Side-chain requirements of a nanobody against a chalcone isomerase domain

The target was a bacterial chalcone isomerase domain-containing protein. Its binding site combined an exposed hydrophobic loop with adjoining strands and helices, where nonpolar residues lay among charged ones.

Target sequence: MKNCLLYCIVLTLFFSLTGNPAQARERAGVKFEESISIEGTELTLNGLALRSERVLFMNFNIYAAGLYVLNKTQDAEAILASDTPRHLVTHFLHSRVSRKELTDAWKESFTRHNYQGEKVDQFIAFHSEEMKRGEKMIFTYIPGKGTTVTMKGKVCGTIPGKDFADALFSIYIGNNAGLPRIRDGLLGR

Starting nanobody (VHH): QVQLVESGGGLVQAGGSLKVSCAASGRLSERSSLAWFRQAPGKEREFVSGIFPGGELFYADSVKGRFTISRDNTKNTVSLQMDSLKPEDTAVYYCAAEDIKNLLAPGPERNVYWGQGTQVTVSS

Folding the sequences together gives this model.
């Protein structure tokens, strides 16, 4: 197994050469590479956001998020109208976010965006566990394939259709986004 | 509907210790945060210490290392143990609770409750 260590080193160096550390942005101690490869297509980091809250004058961070798109833009409609790959990474910073909090927030958010049905039920069913500090929630839209949901490094499933992808990403960047600071950050504003 | 009642205030010599407690009557959600604030004469109310539902603790710099906050969910109480007290700790101490239904909701619904306060006086 000497070659296992060499493969690990070579693989690390190969990724390091393609993902130069000087080509990364940071938010709240979380690094996001400026570019990533998704199924052979290079996507660029469009923007970063930090979700924080103030409770009884105590400030805390909930998550940092990064949006990757084919062509950088500050215009949400340019992203939503196009049928190109989209990749959103949410890195949780709070010690614990419960399963109920996640699923209830999704139900409220999809309702606010006038999107209901079996695809929403399927999406919510993927949220089977709580999220802890350091864990990731990832949404990857690929035209013709759909939106793949990855939770804690585990692929949960893929929901077909651009209609669902537009609804999901509109929650983050659309005109009716409930968190304008998150929208603006992800749009590079 | 939720009522917060502080107790344990009083007069204490500098360098001494005192424990204040806050009991909640009524139901707070498991997502409720609890905190102590204080207000000295002629000053604005200031944050002292707080505790999140997950147990994360917060302290103002002026009390860090001297004060300890704790929560007893079975008795629905929050307490503040105050050691090495100084005259500048003299204030009315208020218990506060903020009940947030969902931390992730856009514009989360919040209810904030305040106690009536308990006087802590530290003599030199």
């Amino acid at each position: 197994m000497k070659n296992c260590l060499l493969y690990c080193i070579v693989l690390t160096l190969f990724f390091s050469l393609t993902g130069n550390p000087a080509q990364a942005r940071e938010r709240a101690g979380v690094k996001f590479e400026e570019s990533i490869s998704i199924e052979g297509t290079e996507l660029t980091l469009n923007g970063l956001a930090l979700r924080s809250e103030r409770v009884l004058f105590m400030n805390f961070n909930i998550y940092a998020a990064g949006l990757y798109v084919l062509n950088k833009t500050q215009d949400a409609e340019a992203i939503l109208a196009s049928d190109t790959p989209r990749h959103l990474v949410t890195h949780f910073l709070h010690s614990r976010v419960s399963r109920k909090e996640l699923t209830d927030a999704w139900k409220e958010s999809f309702t606010r965006h006038n999107y209901q049905g079996e695809k929403v039920d399927q999406f919510i069913a993927f949220h089977s566990e709580e999220m802890k500090r350091g864990e990731k929630m990832i949404f990857t839209y690929i035209p013709g394939k759909g939106t793949t949901v990855t939770m804690k490094g585990k692929v949960c499933g893929t929901i077909p259709g651009k209609d669902f992808a537009d609804a999901l990403f509109s929650i983050y960047i659309g005109n009716n986004a409930g968190l304008p600071r998150i929208r603006d950050g992800l749009l590079g504003r | 509907q939720v009522q917060l009642v502080e107790s344990g205030g009083g007069l204490v010599q500098a360098g001494g210790s005192l424990k204040v407690s806050c009991a909640a009557s009524g139901r707070l959600s498991e997502r409720s945060s609890l905190a102590w604030f204080r207000q000295a004469p002629g000053k604005e109310r200031e944050f002292v210490s707080g505790i999140f539902p997950g147990g994360e603790l917060f302290y103002a710099d002026s009390v860090k290392g001297r004060f300890t906050i704790s929560r007893d969910n079975t008795k629905n109480t929050v307490s503040l143990q105050m050691d090495s007290l100084k005259p500048e700790d003299t204030a009315v101490y208020y218990c506060a609770a903020e009940d947030i239904k969902n931390l992730l909701a856009p514009g989360p619904e919040r209810n904030v409750y305040w106690g009536q306060g308990t006087q802590v006086t530290v003599s030199s």

Residues were numbered sequentially along each chain, not by an antibody scheme. All structures, and the consequences of every change, came from computational prediction rather than measurement. Each design was made from, and compared with, the best so far, called the parent.

The first design combined F52->V, F58->I, E98->F and L103->Y. In CDR2, F52 had rested on target V55, M58, F60 and H94, and F58 on M58. In CDR3, E98 had hydrogen-bonded to the target's L56 backbone, and L103 had met target F60, I62 and H94. In predicted binding, the design was far inferior to the parent. No reliable pose emerged, perhaps because the smaller CDR2 residues covered the hydrophobic loop poorly.

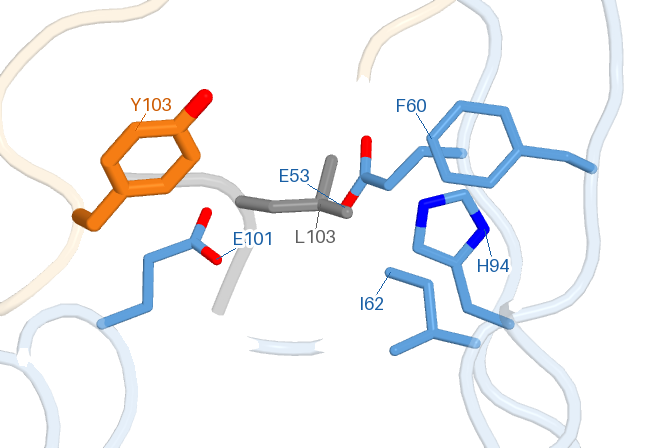
L103->Y, laid onto the parent's pose, with the old side chain gray, the new one orange and target F60, I62 and H94 among the residues in blue. The close-ups each come from a single predicted structure, whose polar contacts are dashed; some don't hold up in repeat predictions, and the text doesn't count them.

The second design carried S33->R, F52->W, N102->F and A105->E. Binder S33 had grazed the loop that F52 covered, N102 had bonded to the backbone of target E101, and the backbone of binder A105 to target R51. A large impairment was predicted. The binder could not be placed with confidence, and four larger side chains may have crowded the interface.

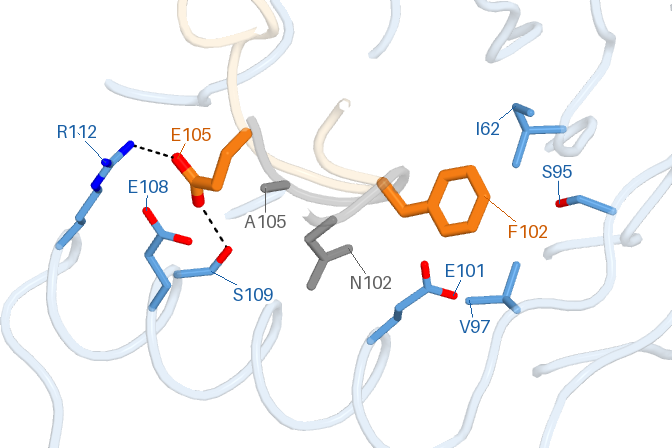
A105->E and N102->F, with target E101, E108, S109 and R112.

The third design introduced A35->L, F52->L and N102->H, at positions that had touched target L56, the hydrophobic loop and E101, respectively. The computed verdict was greatly reduced binding. With no dependable pose, contacts could not explain the loss.

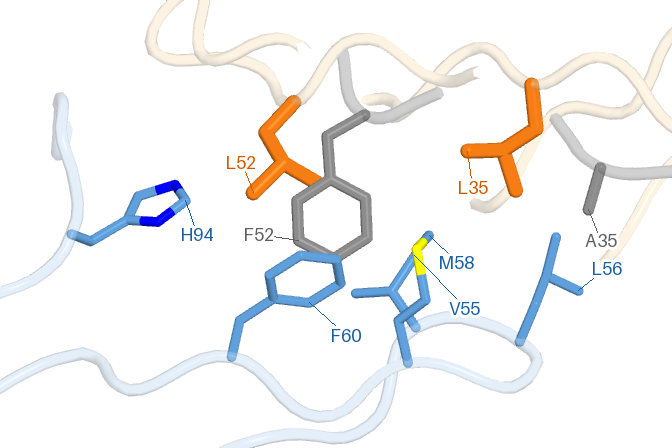
F52->L and A35->L, with target V55, L56, M58 and F60.

The fourth design altered CDR3 through A97->F, E98->N, L103->Q and A105->D. A97 had brushed target L56 and E98 had held it, while L103 and A105 had both made backbone bonds to target R51. The modelled effect on binding was a large decrease. The pose was uncertain, and glutamine may have suited the largely nonpolar surroundings of L103 poorly.

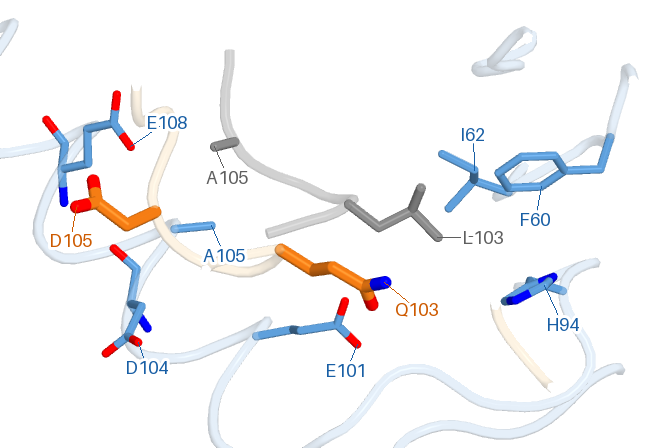
L103->Q and A105->D, laid onto the parent's pose, with target F60, I62, D104 and E108.

In the fifth design, N102->R, L103->S and P106->N replaced residues lying against target E101, the I62 patch and G178, respectively. The binder was expected to be much weaker than the parent. No convincing complex formed, possibly because serine was too small and polar to replace leucine.

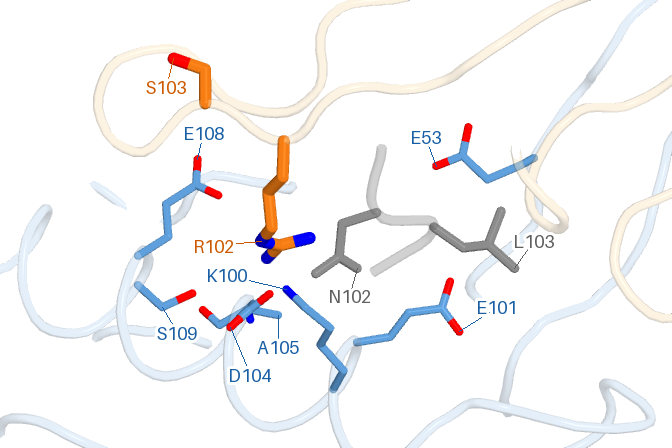
L103->S and N102->R, laid onto the parent's pose, with target E53, E101 and D104.

The sixth design joined L103->D and A105->D, at two positions bonded to target R51, with V112->W, where valine had skimmed target L56. The prediction was a severe impairment. Placement was unreliable, and the added carboxylates may have been repelled by the site's acidic residues.

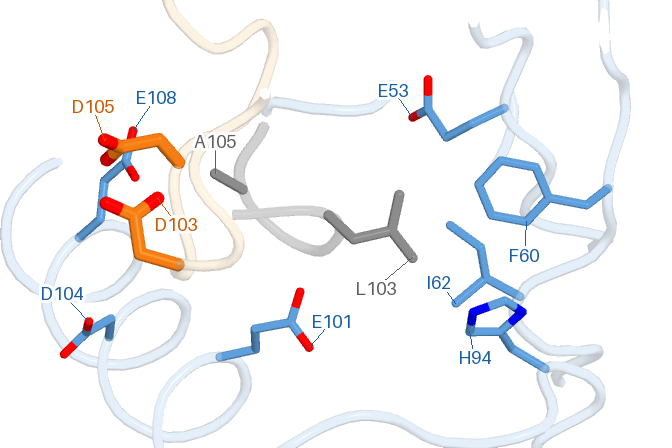
L103->D and A105->D, laid onto the parent's pose, with target E53, E101, D104 and E108.

The seventh design comprised R31->S, E56->G, L103->N and P106->T. R31 had formed a salt bridge with target E101 while lying near the like-charged R96, and E56 had lacked a steady partner. L103 and P106 had touched the target's I62 patch and G178. The verdict was sharply reduced predicted binding. No pose was trustworthy, and a polar residue at binder position 103 was again one possible cause.

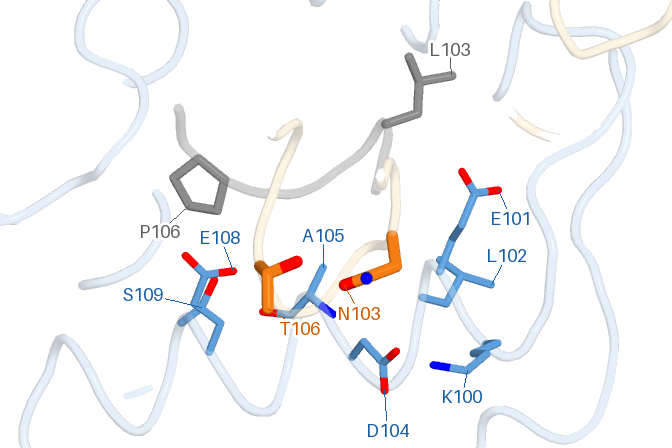
L103->N and P106->T, laid onto the parent's pose, with target E101, D104 and E108.

The eighth design contained I51->V, A97->S, E98->G and L104->E. I51 and A97 had only grazed the target loop held by E98, whereas L104 had nestled among target V97, L102 and A105. Computed binding showed a large decrease. The complex was unresolved, plausibly because burying a charge in a nonpolar pocket is costly, although glycine could also have loosened CDR3.

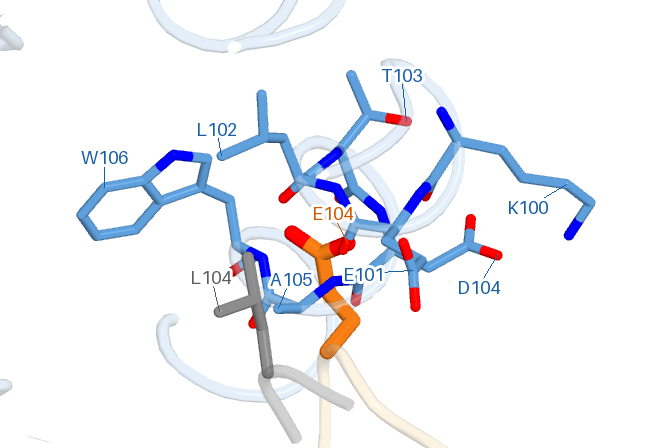
L104->E, laid onto the parent's pose, with target L102, A105 and W106.

The ninth design brought together R31->P, E98->L and A105->L, whose original residues had made polar contacts with target E101, L56 and R51, respectively. Its predicted binding fell far below the parent's. No credible pose was found, perhaps because proline could not keep R31's salt bridge, nor leucine E98's hydrogen bond.

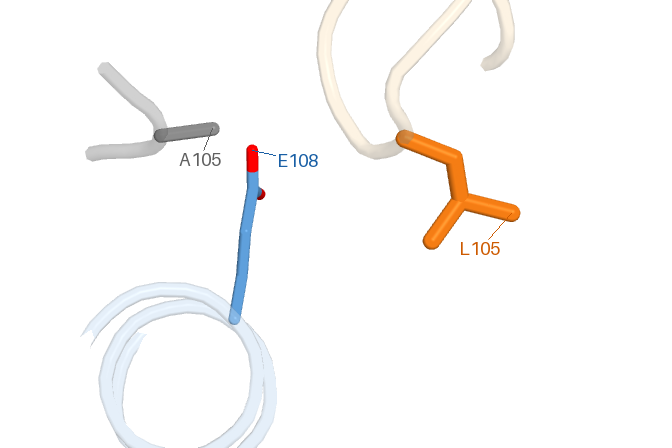
A105->L, laid onto the parent's pose, with target E108.

The tenth design combined G55->D, P106->S and V112->I. G55 had made no steady contact, P106 had leaned on target G178, and V112 had scarcely reached target L56. A large improvement was predicted, and all three changes were carried forward. S106 hydrogen-bonded to target E108 and R112, and I112 packed against target L56 and F57, while D55 had no stable partner. Binder F52 gained contact with L56 as A35 and F37 lost it. A hydroxyl beside charged residues and extra nonpolar bulk beside the loop could each have helped, but neither was tested alone.

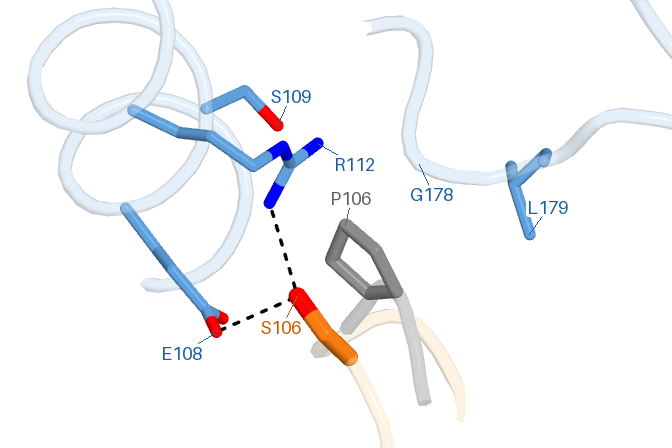
P106->S, with target E108, R112 and G178.

The eleventh design made the single change L103->I. In the parent, this leucine had touched target I62 and H94, with a backbone bond to E101. The computed verdict was improved binding, and the change was kept. Isoleucine preserved the I62 and E101 contacts and met target E53 in place of H94. Its earlier branching probably fitted the strand surface better while remaining hydrophobic.

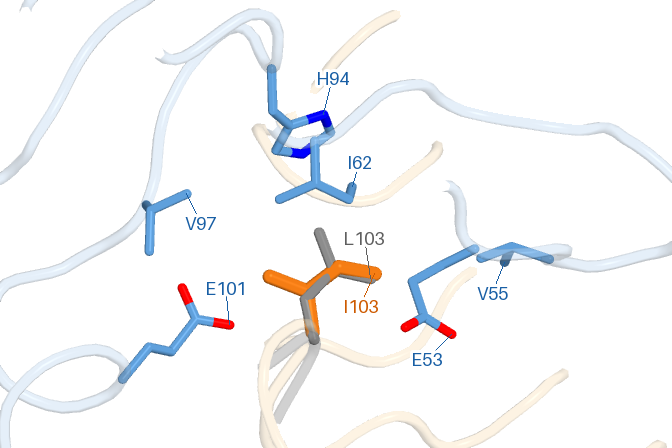
L103->I, with target E53, I62, H94 and E101.

The twelfth design carried L34->W, N102->Y, S106->H and R110->D. L34 had grazed target L56, and S106 by now only brushed target E108, R112 and G178. N102 had bonded to the target's E101 backbone, and R110 to target E53 and the R54 backbone. Modelled binding decreased, so the parent stood. Y102 found hydrogen bonds to target K100 and D104, but W34 and H106 made little contact and D110 had no steady partner. Losing the E53 salt bridge through charge reversal may have outweighed the new bonds.

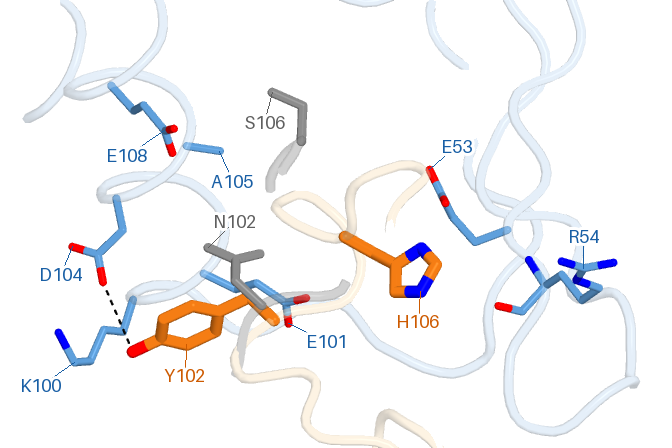
N102->Y and S106->H, with target E53, K100, E101 and D104.

The thirteenth design introduced L57->I, F58->K, K101->T and A105->L. Binder L57 had lacked steady contact, F58 had covered target M58 and F60, K101 had skimmed target E101, and binder A105 had lightly touched target R51 and E108. In predicted binding, this design was superior to the parent and replaced it. L105 reached target W106, I171 and Y172, K58 kept the phenylalanine's partners, and I57 and T101 remained peripheral. Binder G54 and E56 gained hydrogen bonds, although other contacts lapsed, including a salt bridge from E56 to target R133. Filling a hydrophobic patch with L105 was a plausible benefit, but the same change had appeared in the ninth design, so any benefit presumably depended on context.

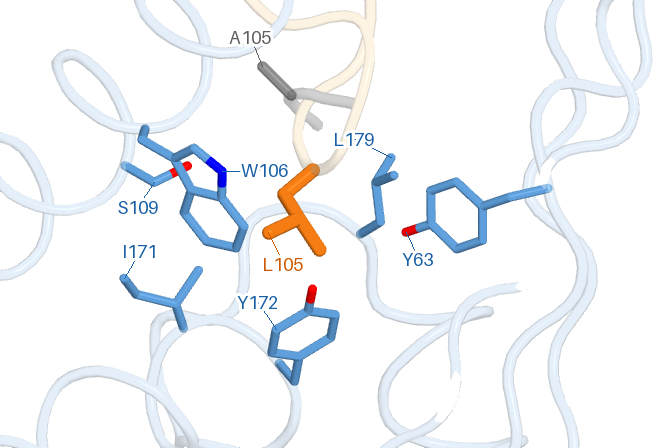
A105->L, with the old binder laid onto the new pose, beside target W106, I171 and Y172.

The fourteenth design made only L104->M. The leucine had sat among target Y63, F92, L102, A105 and W106, with backbone bonds to R51 and Y63. The prediction was a large impairment, and leucine was retained. Methionine stayed in the pocket and reached target V97, with some new contacts nearby, but lost W106 and the R51 bond. The pocket apparently preferred a compact, branched side chain to a flexible one.

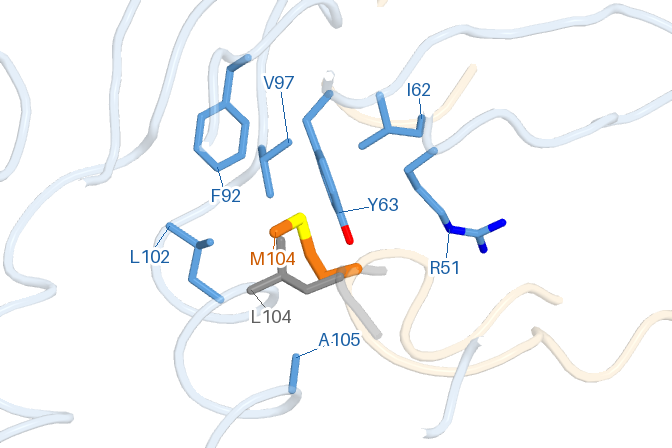
L104->M, with target R51, Y63, F92, V97 and L102.

The fifteenth design combined F52->Y, D55->E, E98->I and S106->W. F52 and E98 had held the target's hydrophobic loop, D55 had by now paired with target R96, and the S106 backbone had bonded to target R51. The computed verdict was greatly reduced binding. No reliable pose remained, possibly reflecting tryptophan's bulk or the loss of E98's hydrogen bond.

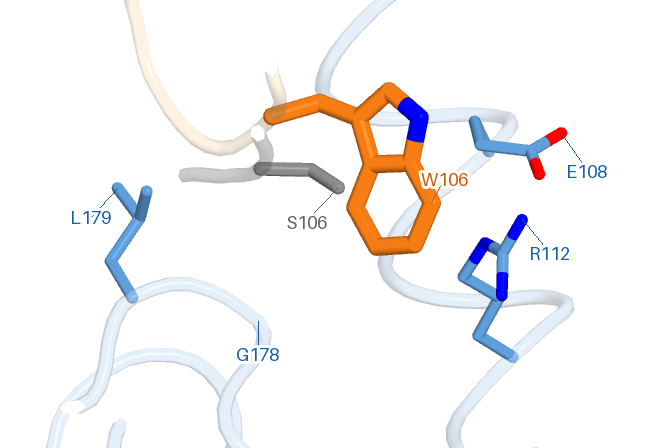
S106->W, with target E108, R112, G178 and L179.

The best design overall was the thirteenth, predicted to bind far better than the start. It carried G55->D, L57->I, F58->K, K101->T, L103->I, A105->L, P106->S and V112->I.

Final sequence: QVQLVESGGGLVQAGGSLKVSCAASGRLSERSSLAWFRQAPGKEREFVSGIFPGDEIKYADSVKGRFTISRDNTKNTVSLQMDSLKPEDTAVYYCAAEDITNILLSGPERNIYWGQGTQVTVSS

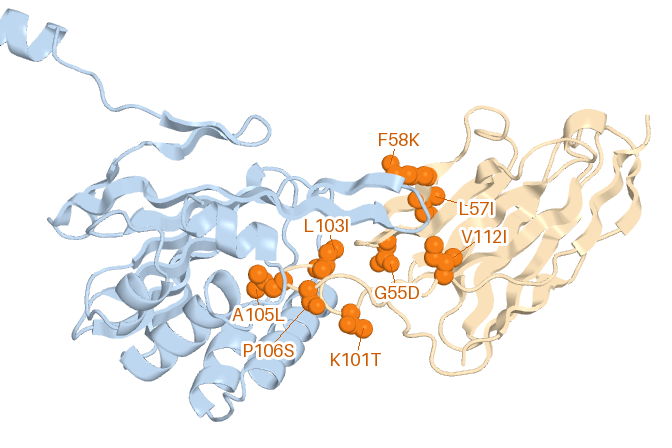
The final complex, with the target pale blue, the binder pale orange and the side chains that differ from the start as orange spheres.

The predictions favored a branched, hydrophobic CDR3 tip: I103 on target I62, L104 in the pocket lined by target Y63, F92 and W106, and L105 against target I171 and Y172. Only positions 103 and 104 were tested singly, and at both, shape mattered even between nonpolar residues. Small polar N102 and S106 flanked this tip, whose backbone bonded to target R51. The target's hydrophobic loop was best matched by aromatic F52, aliphatic I112 and a hydrogen bond from E98, while acidic D55 complemented target R96. The predictions disfavored methionine at binder position 104 and, with the caution due to combined changes, polar or aromatic residues at 103, acidic residues at 103 to 105 or 110, bulky residues at 102 or 106, and replacement of F52 or E98.